# Nanobody mutations at the surface of a fasciclin domain protein

The target is a fasciclin domain-containing protein from Betaproteobacteria: MSHWMKWIVAACTVTLLAACGGNDDDEPAAQPRNIVQTAQSDARFSILVEAVVAADLAGTLSAPGPFTVFAPTNDAFVALLAELGVTKEQLLADVPLLTKVLTYHVVPARVLKANVPVGTAIVSVEGGTFTVDAGLAITDQRARRASIVATDVLASNGVIHIVDKVILPAP

The starting binder is a nanobody (VHH): QLQLVESGGGLVQAGGSMRLSCAASGFPEPNIMGWHRQAPGKQRELVAKILATYKRYDDSVKGRFTISRDNTKNTVYLQMNSLKVEDTAVYYCAATLSDGPYPDEYWGQGTQVTVSS

Backbone model:
């Protein structure tokens, strides 16, 4: 049976709650975390979370969506700081730039790995585009390349793909 | 059928105010709604867009125009204050839907705004 069918069967047994809720599954059914909560629960994204808060985007990214977030790791942000020659504090204080860069990592749709349109421009919330090749490399508007290193991290309001480099919109 | 219907345009004197409305009918939950405008002989340009609480304005309208949204009516509004002759254009509503594998953009037919001196 497919993985999808296993979830449907489990959902059906949930209607018989007394039978399903006995052991490790006896915990109250937790609501799936949204994108922001998912990023907050993973130490690799602490700088991304600081940036989202500094840009006042936490509320937006917690909305029902759906959204796809191409989430840079802390190492990706550290590399960006070195590339720009600025400190983290300087980057976080430049709210217009920060908002532009962060909204460039957000797509207002649920784009699973299987549905990534290879070679076709993807339009971000910022409005700028990027492309993804068959090897899961992103080319941004400055011809810089980033790699998607993990895909399909599911959240209640969308999906996260982890990237190893901060992508940049046109100036 | 998916439709964006703009209303509220017309003639207004410079310094005046006008409010545009755009109702999205047949849309299941648009993620982004916004306004673009096209003056005669110019390319269509963004005026404002809204996504949840995130708002973005073109520099030429900041402080004069305000975008807002009523999600219960699937309607976006553009309050235009301190209008200038340069604001004369056809104003188009746009909505981005997220019901496919990536966003699709839809446009209204436009409403004329004419600012007279």
């Amino acid at each position: 049976m497919s993985h999808w069918m296993k979830w449907i069967v489990a959902a059906c047994t949930v209607t018989l709650l007394a039978a399903c809720g006995g052991n490790d599954d006896d915990e109250p059914a937790a609501q799936p975390r949204n994108i922001v909560q998912t990023a907050q629960s993973d130490a690799r994204f602490s700088i991304l979370v600081e940036a989202v808060v500094a840009a006042d985007l936490a509320g937006t990214l917690s909305a029902p969506g759906p959204f796809t977030v191409f989430a840079p790791t802390n190492d990706a942000f550290v590399a960006l700081l070195a590339e720009l020659g600025v400190t983290k504090e300087q980057l976080l204080a430049d709210v217009p730039l920060l908002t532009k860069v962060l909204t460039y990592h957000v797509v207002p749709a649920r784009v699973l790995k299987a549905n990534v349109p290879v070679g076709t421009a993807i339009v971000s919330v910022e409005g700028g585009t990027f492309t993804v090749d068959a090897g899961l490399a992103i080319t941004d508007q400055r011809a810089r390349r980033a790699s998607i290193v993990a895909t399909d991290v599911l959240a209640s309001n969308g999906v996260i793909h982890i990237v190893d480099k901060v992508i940049l919109p046109a100036p | 059928q998916l439709q964006l219907v703009e209303s509220g345009g017309g003639l207004v004197q410079a310094g005046g105010s006008m409010r545009l409305s755009c109702a999205a009918s047949g849309f299941p939950e648009p993620n982004i709604m916004g306004w673009h405008r096209q003056a005669p002989g110019k390319q269509r340009e963004l005026v404002a867009k809204i996504l949840a609480t995130y708002k973005r304005y073109d520099d030429s309208v900041k402080g004069r125009f305000t975008i807002s949204r009523d999600n219960t009516k699937n309607t976006v509004y553009l309050q235009m204050n301190s209008l200038k002759v340069e604001d004369t254009a056809v104003y188009y509503c746009a909505a981005t839907l997220s019901d496919g594998p990536y966003p699709d953009e839809y446009w209204g037919q436009g409403t004329q705004v004419t600012v007279s001196s």

The site spans the target's helical residues Leu57, Thr60, Thr99 and Thr103, strand residue Phe67, and loops carrying Gly65, Pro66, Pro108, Asn115, Val125 and Glu126. The binder's CDR2 loop meets the helices and Val125, while CDR1 and CDR3 sit around Pro108. Numbering is sequential along each chain and follows no antibody scheme. All structures and binding outcomes here are computed estimates, with nothing measured.

Each step is made from, and compared with, the parent, meaning the best design so far.

## CDR1 beside target Pro108

Step 1, p.Ile32Ser, ranks far lower than the starting design. Binder Ile32 rests against target Pro108, a nonpolar side chain on a nonpolar ring. Serine is shorter and polar, so it probably cannot supply that packing, though the variant has no reliable bound model to check.

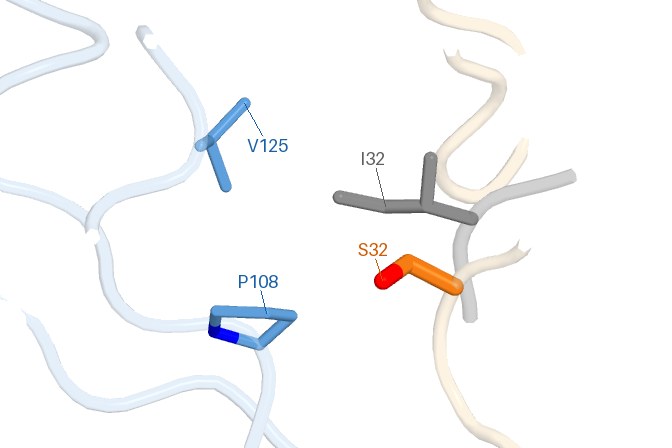
The p.Ile32Ser mutation, with the old side chain in gray, the new one in orange, and target Pro108 and Val125 in blue. Dashes in these pictures mark polar contacts in a single prediction; the text counts only contacts that most of the models share.

Step 2, p.Asn31Asp, is predicted to bind much more weakly. Binder Asn31 only grazes target Gly65, Pro66 and Pro108, and the aspartate variant cannot be placed with confidence. Since the shape hardly changes, the likely problem is a negative charge beside a largely nonpolar patch.

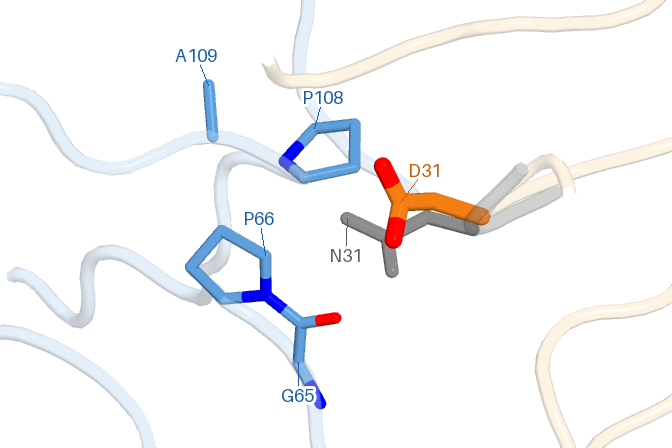
The p.Asn31Asp mutation beside target Gly65, Pro66, Pro108 and Ala109.

## CDR3 and the CDR2 contact with target Thr60

With p.Pro103Ala in CDR3, step 3 ranks higher and becomes the parent. Binder Pro103 lies against target Pro108, whereas alanine meets Val123. Binder Pro30 also settles onto target Gly65, Pro66 and Phe67, while binder Ile32 and Pro101 leave target Pro108 and Asn115, respectively. Removing proline's backbone constraint may let the loops fit differently.

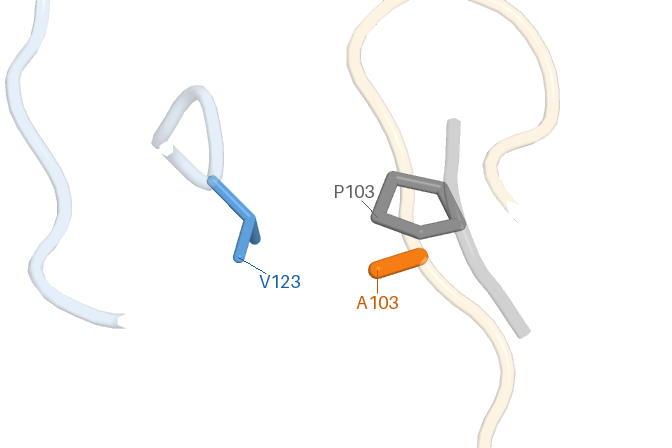
The p.Pro103Ala mutation near target Val123, with the old binder overlaid on the new pose.

Step 4 combines p.Thr53Asp/p.Ser98Ala/p.Glu105Leu and ranks lower. In CDR2, binder Thr53 hydrogen-bonds to the side chain and backbone of target Thr60, but aspartate merely brushes Gly59 and Thr60. In CDR3, Ala98 keeps little of serine's contact with target Pro108, and position 105 has no lasting contact either way. Binder Pro30 and Ala103 lose packing, although Ile32 regains it. The lost hydrogen bonds are a plausible cause, but the mutations are not tested separately.

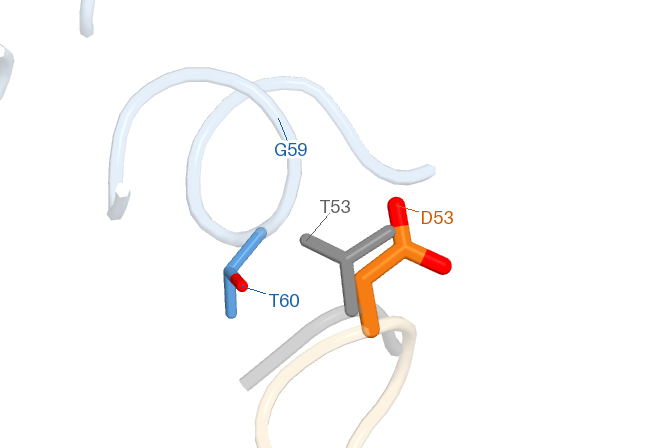
The p.Thr53Asp mutation beside target Gly59 and Thr60.

## The target loops around Gly65 and Pro108

Step 5, p.Asn31Ile in CDR1, is predicted to bind more tightly and joins p.Pro103Ala in the parent. Binder Asn31 has no stable contact beforehand, while isoleucine packs against target Gly65 and Pro108. The binder shifts: its Pro30 withdraws, and its Ile32, Ser98 and Pro101 meet target Pro108, Pro66 and Asn115, respectively. Together with the aspartate result, this suggests that the patch prefers a hydrophobic side chain.

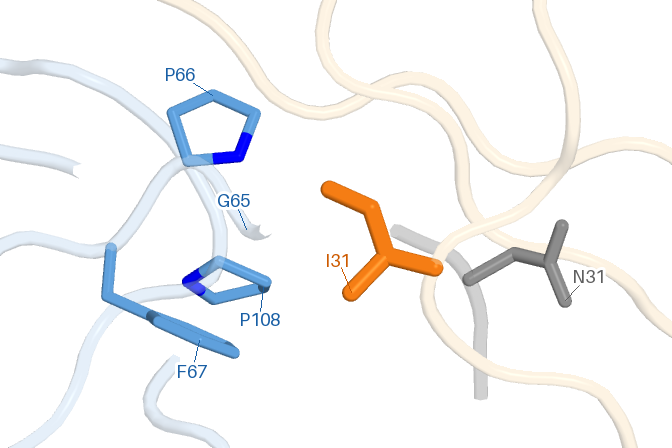
The p.Asn31Ile mutation with target Gly65, Pro66, Phe67 and Pro108.

In step 6, p.Gly100Ser in CDR3 lowers the rank. Binder Gly100 skims target Ala109 and Arg110, and serine skims only Ala109. Binder Pro101 trades target Asn115 for Pro117, while binder Tyr102 and Ile31 gain packing. These contacts do not explain the drop, so perhaps the loop benefits from glycine's backbone freedom.

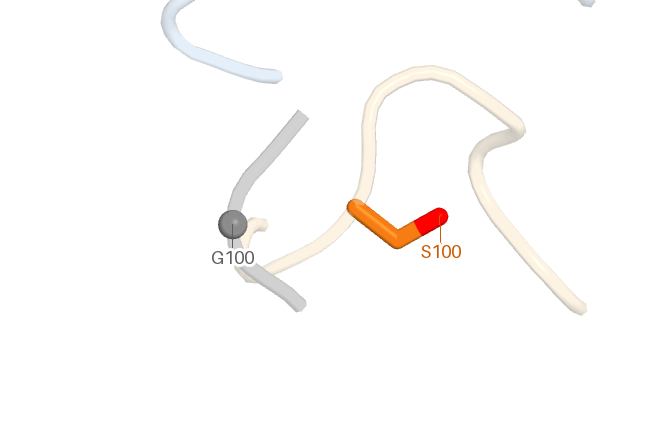
The p.Gly100Ser mutation, with the old binder superimposed on the new pose.

## CDR2 on the helices and CDR3 near target Asn115

Step 7, p.Thr53Phe/p.Ser98Asp/p.Pro101Asn, ranks far below the parent. There, binder Thr53 hydrogen-bonds to target Thr60, and binder Ser98 and Pro101 touch target Pro66 and Asn115. The variant yields no trustworthy complex. It replaces a hydroxyl with a bulky ring, adds a charge and loosens a proline position, and any of these could be responsible.

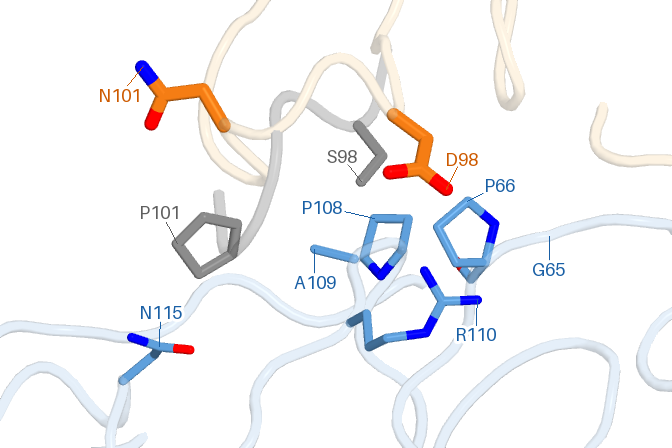
The p.Ser98Asp/p.Pro101Asn mutations overlaid on the parent's pose, near target Pro66, Pro108, Ala109 and Asn115.

Predicted binding is much weaker for step 8, p.Pro101Arg. Proline sits against target Asn115, but the long arginine reaches Pro117 and Thr120. The pose moves, bringing binder Pro30 back onto the target while Ile31 and Ile32 lose their packing. The cost of this CDR3 mutation may therefore be paid partly in CDR1.

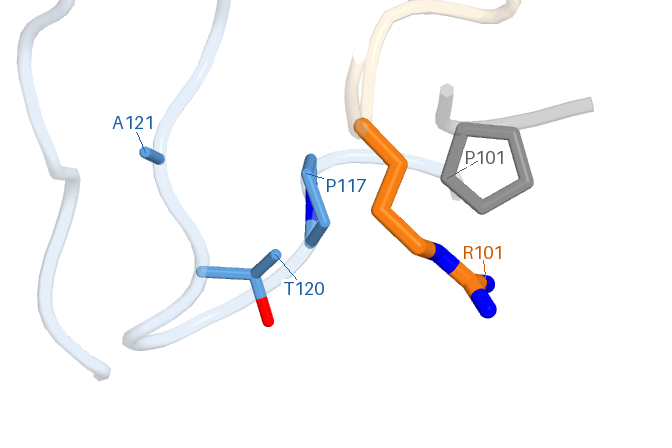
The p.Pro101Arg mutation near target Pro117, Thr120 and Ala121, with the old binder overlaid on the new pose.

Step 9 makes p.Tyr54Leu in CDR2 and ranks far lower. Binder Tyr54 spreads across target Leu57, Thr60, Thr99, Thr103 and Val125, and its backbone hydrogen-bonds to Thr60. With leucine, no dependable pose emerges. Hydrophobicity alone seems insufficient, probably because leucine lacks the reach and flat face of the aromatic ring.

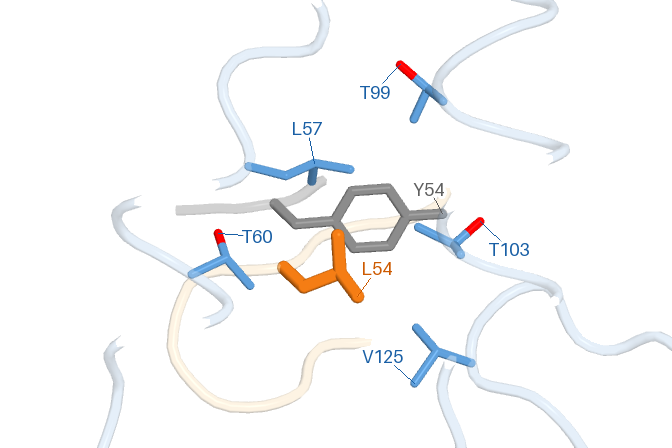
The p.Tyr54Leu mutation among target Leu57, Thr60, Thr99, Thr103 and Val125.

## Where CDR1 and CDR3 meet near target Pro66

Step 10, p.Ser98Ile in CDR3, is predicted to bind far more weakly. The small serine touches target Pro66, whereas isoleucine takes up Pro108 and Val123. As the binder repositions, its Pro30 moves in and its Ile31 and Ile32 come off target Pro108. The added bulk appears to compete with CDR1 for the same surface.

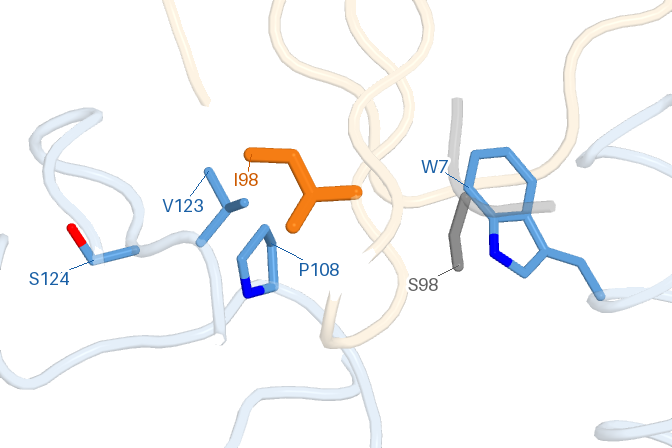
The p.Ser98Ile mutation near target Trp7, Pro108, Val123 and Ser124, with the old binder overlaid on the new pose.

In step 11, p.Ile31Arg drops the rank sharply. Arginine keeps isoleucine's contact with target Gly65, adds Pro66, and hydrogen-bonds to the backbones of Pro66 and Pro108. However, binder positions 31 and 103 stop packing against target Pro108, and binder Ser98 leaves target Pro66. Binder Pro101 moves from target Asn115 to Val111, Pro117 and Ile122. The new hydrogen bonds apparently do not make up for disturbed packing and a charge on this nonpolar patch.

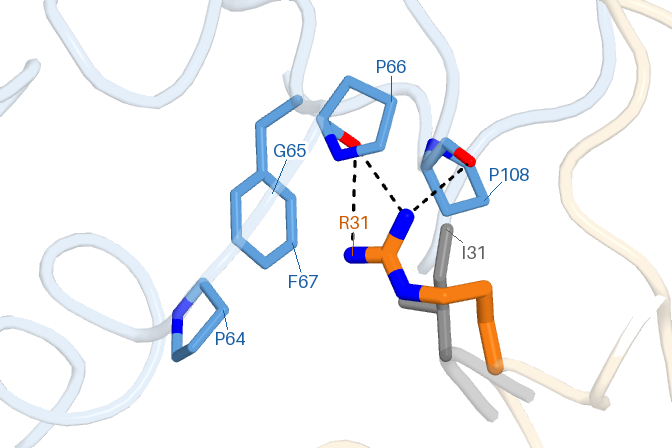
The p.Ile31Arg mutation beside target Pro64, Gly65, Pro66, Phe67 and Pro108.

Step 12 takes p.Ser98Asp alone, and it ranks far lower. Serine fits against target Pro66, while the variant's placement is too uncertain to read contacts from. A carboxylate may be costly to strip of water here. This mutation is enough for a large drop like that of step 7, although that does not clear the other two mutations made there.

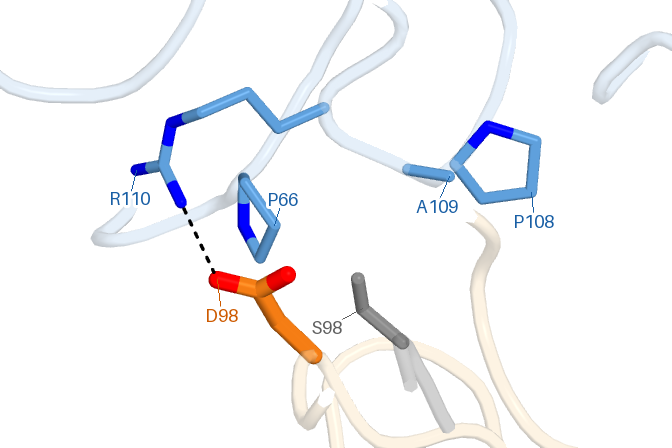
The p.Ser98Asp mutation with target Pro66, Pro108, Ala109 and Arg110.

## The polar contacts of CDR2 and the edge of CDR3

For step 13, p.Ile31Val/p.Arg56Tyr/p.Pro101His, the prediction is much weaker binding. Binder Arg56 forms a salt bridge with target Glu126 and hydrogen-bonds to its backbone, while neutral tyrosine makes no persistent contact. The shorter binder Val31 keeps target Pro108 but loses Gly65. Binder His101 gives up target Asn115 for glancing contact with Trp7 and Ile8, and binder Tyr54 loses target Val125. With all three loops affected, no single mutation can take the blame.

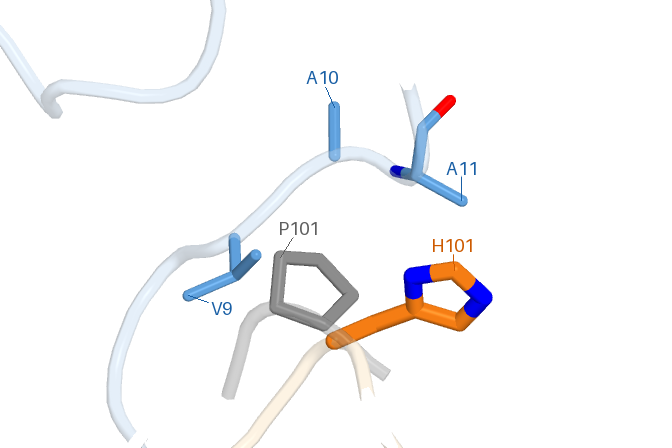
The p.Pro101His mutation near target Val9, Ala10 and Ala11, with the old binder overlaid on the new pose.

Step 14, p.Lys49Arg/p.Arg56Tyr/p.Tyr102Trp, lands far down the ranking. In the parent, binder Lys49 hydrogen-bonds to the backbone of target Val125, binder Arg56 pairs with target Glu126, and binder Tyr102 lightly touches target Ala109. No convincing complex is predicted for the variant. Because step 13 shares p.Arg56Tyr, the missing positive charge is a suspect, but the larger residues at 49 and 102 may also matter.

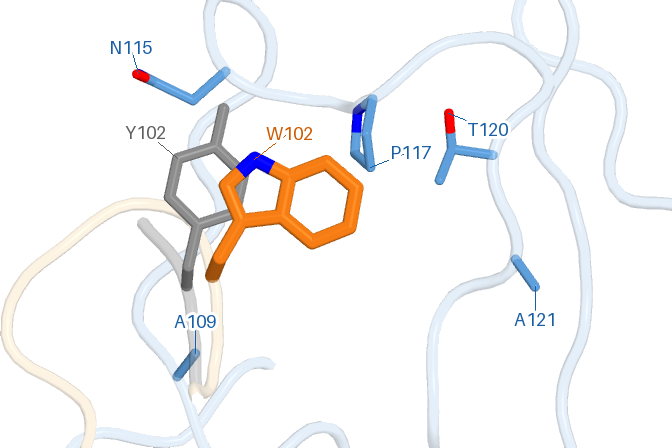
The p.Tyr102Trp mutation with target Ala109, Asn115, Pro117, Thr120 and Ala121.

Step 15, p.Tyr102Ile in CDR3, ranks about level with the parent and is not carried forward. Tyrosine's faint contact with target Ala109 gives way to isoleucine packing against Pro117. The aromatic ring seems dispensable here, and the new contact brings no clear benefit.

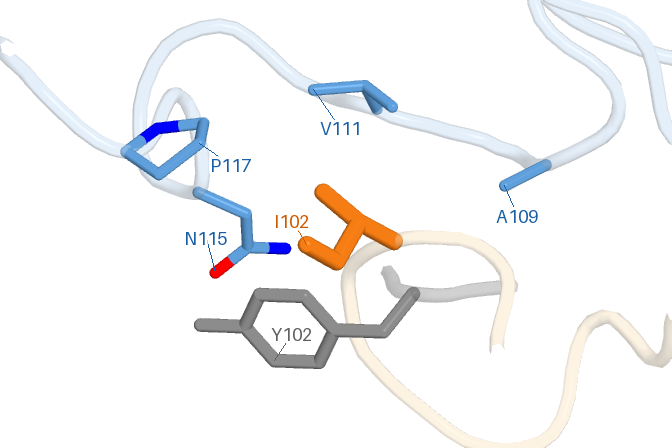
The p.Tyr102Ile mutation with target Ala109, Val111, Asn115 and Pro117.

Step 16, p.Thr53Asn/p.Arg56Lys/p.Asp104Phe, is predicted to bind more tightly, and all three mutations are kept. Where binder Thr53 hydrogen-bonds only to target Thr60, asparagine, whose amide can both donate and accept, engages the side chains and backbones of target Asp56 and Thr60. Binder Lys56 preserves the salt bridge and backbone hydrogen bond with target Glu126, without arginine's close approach to the like-charged target Lys100.

Binder position 104 in CDR3 makes no sustained contact as either residue. Elsewhere, binder Ile31 gains target Phe67 and binder Ser98 leaves target Pro66. The CDR2 changes offer the most visible explanation, but no variant isolates them.

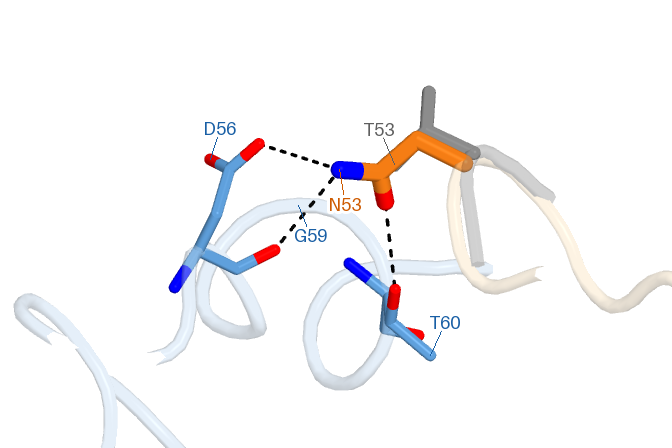
The p.Thr53Asn mutation beside target Asp56, Gly59 and Thr60.

## The whole interface

The best design overall carries p.Asn31Ile/p.Thr53Asn/p.Arg56Lys/p.Pro103Ala/p.Asp104Phe. It ranks far higher than the start, and its interface is predicted with confidence.

Its sequence is: QLQLVESGGGLVQAGGSMRLSCAASGFPEPIIMGWHRQAPGKQRELVAKILANYKKYDDSVKGRFTISRDNTKNTVYLQMNSLKVEDTAVYYCAATLSDGPYAFEYWGQGTQVTVSS

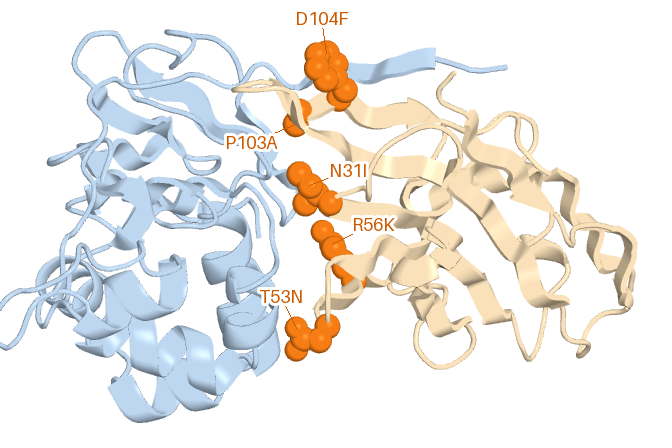
The whole final complex, with the target in pale blue, the binder in pale orange, and side chains that differ from the start as orange spheres.

In CDR2, the predictions favor a packed core with polar edges. Binder Tyr54 covers the target's helices, alongside Leu51, which is never varied. Around them, the favored design has a compact, neutral hydrogen-bonding residue at 53 facing target Asp56 and Thr60, a positive side chain at 56 facing target Glu126, and Lys49 reaching the backbone of target Val125. These polar preferences are less certain because they come from combined mutations.

Around target Pro108, the predictions favor hydrophobic isoleucines at binder positions 31 and 32, supported by a CDR3 with small residues at 98, 100 and 103 (serine, glycine and alanine) and proline at 101. Position 102 tolerates tyrosine or isoleucine. On the binder, they argue against either charge at 31, serine at 32 or 100, leucine at 54, bulk or negative charge at 98, and arginine at 101, even when the mutation adds contacts of its own.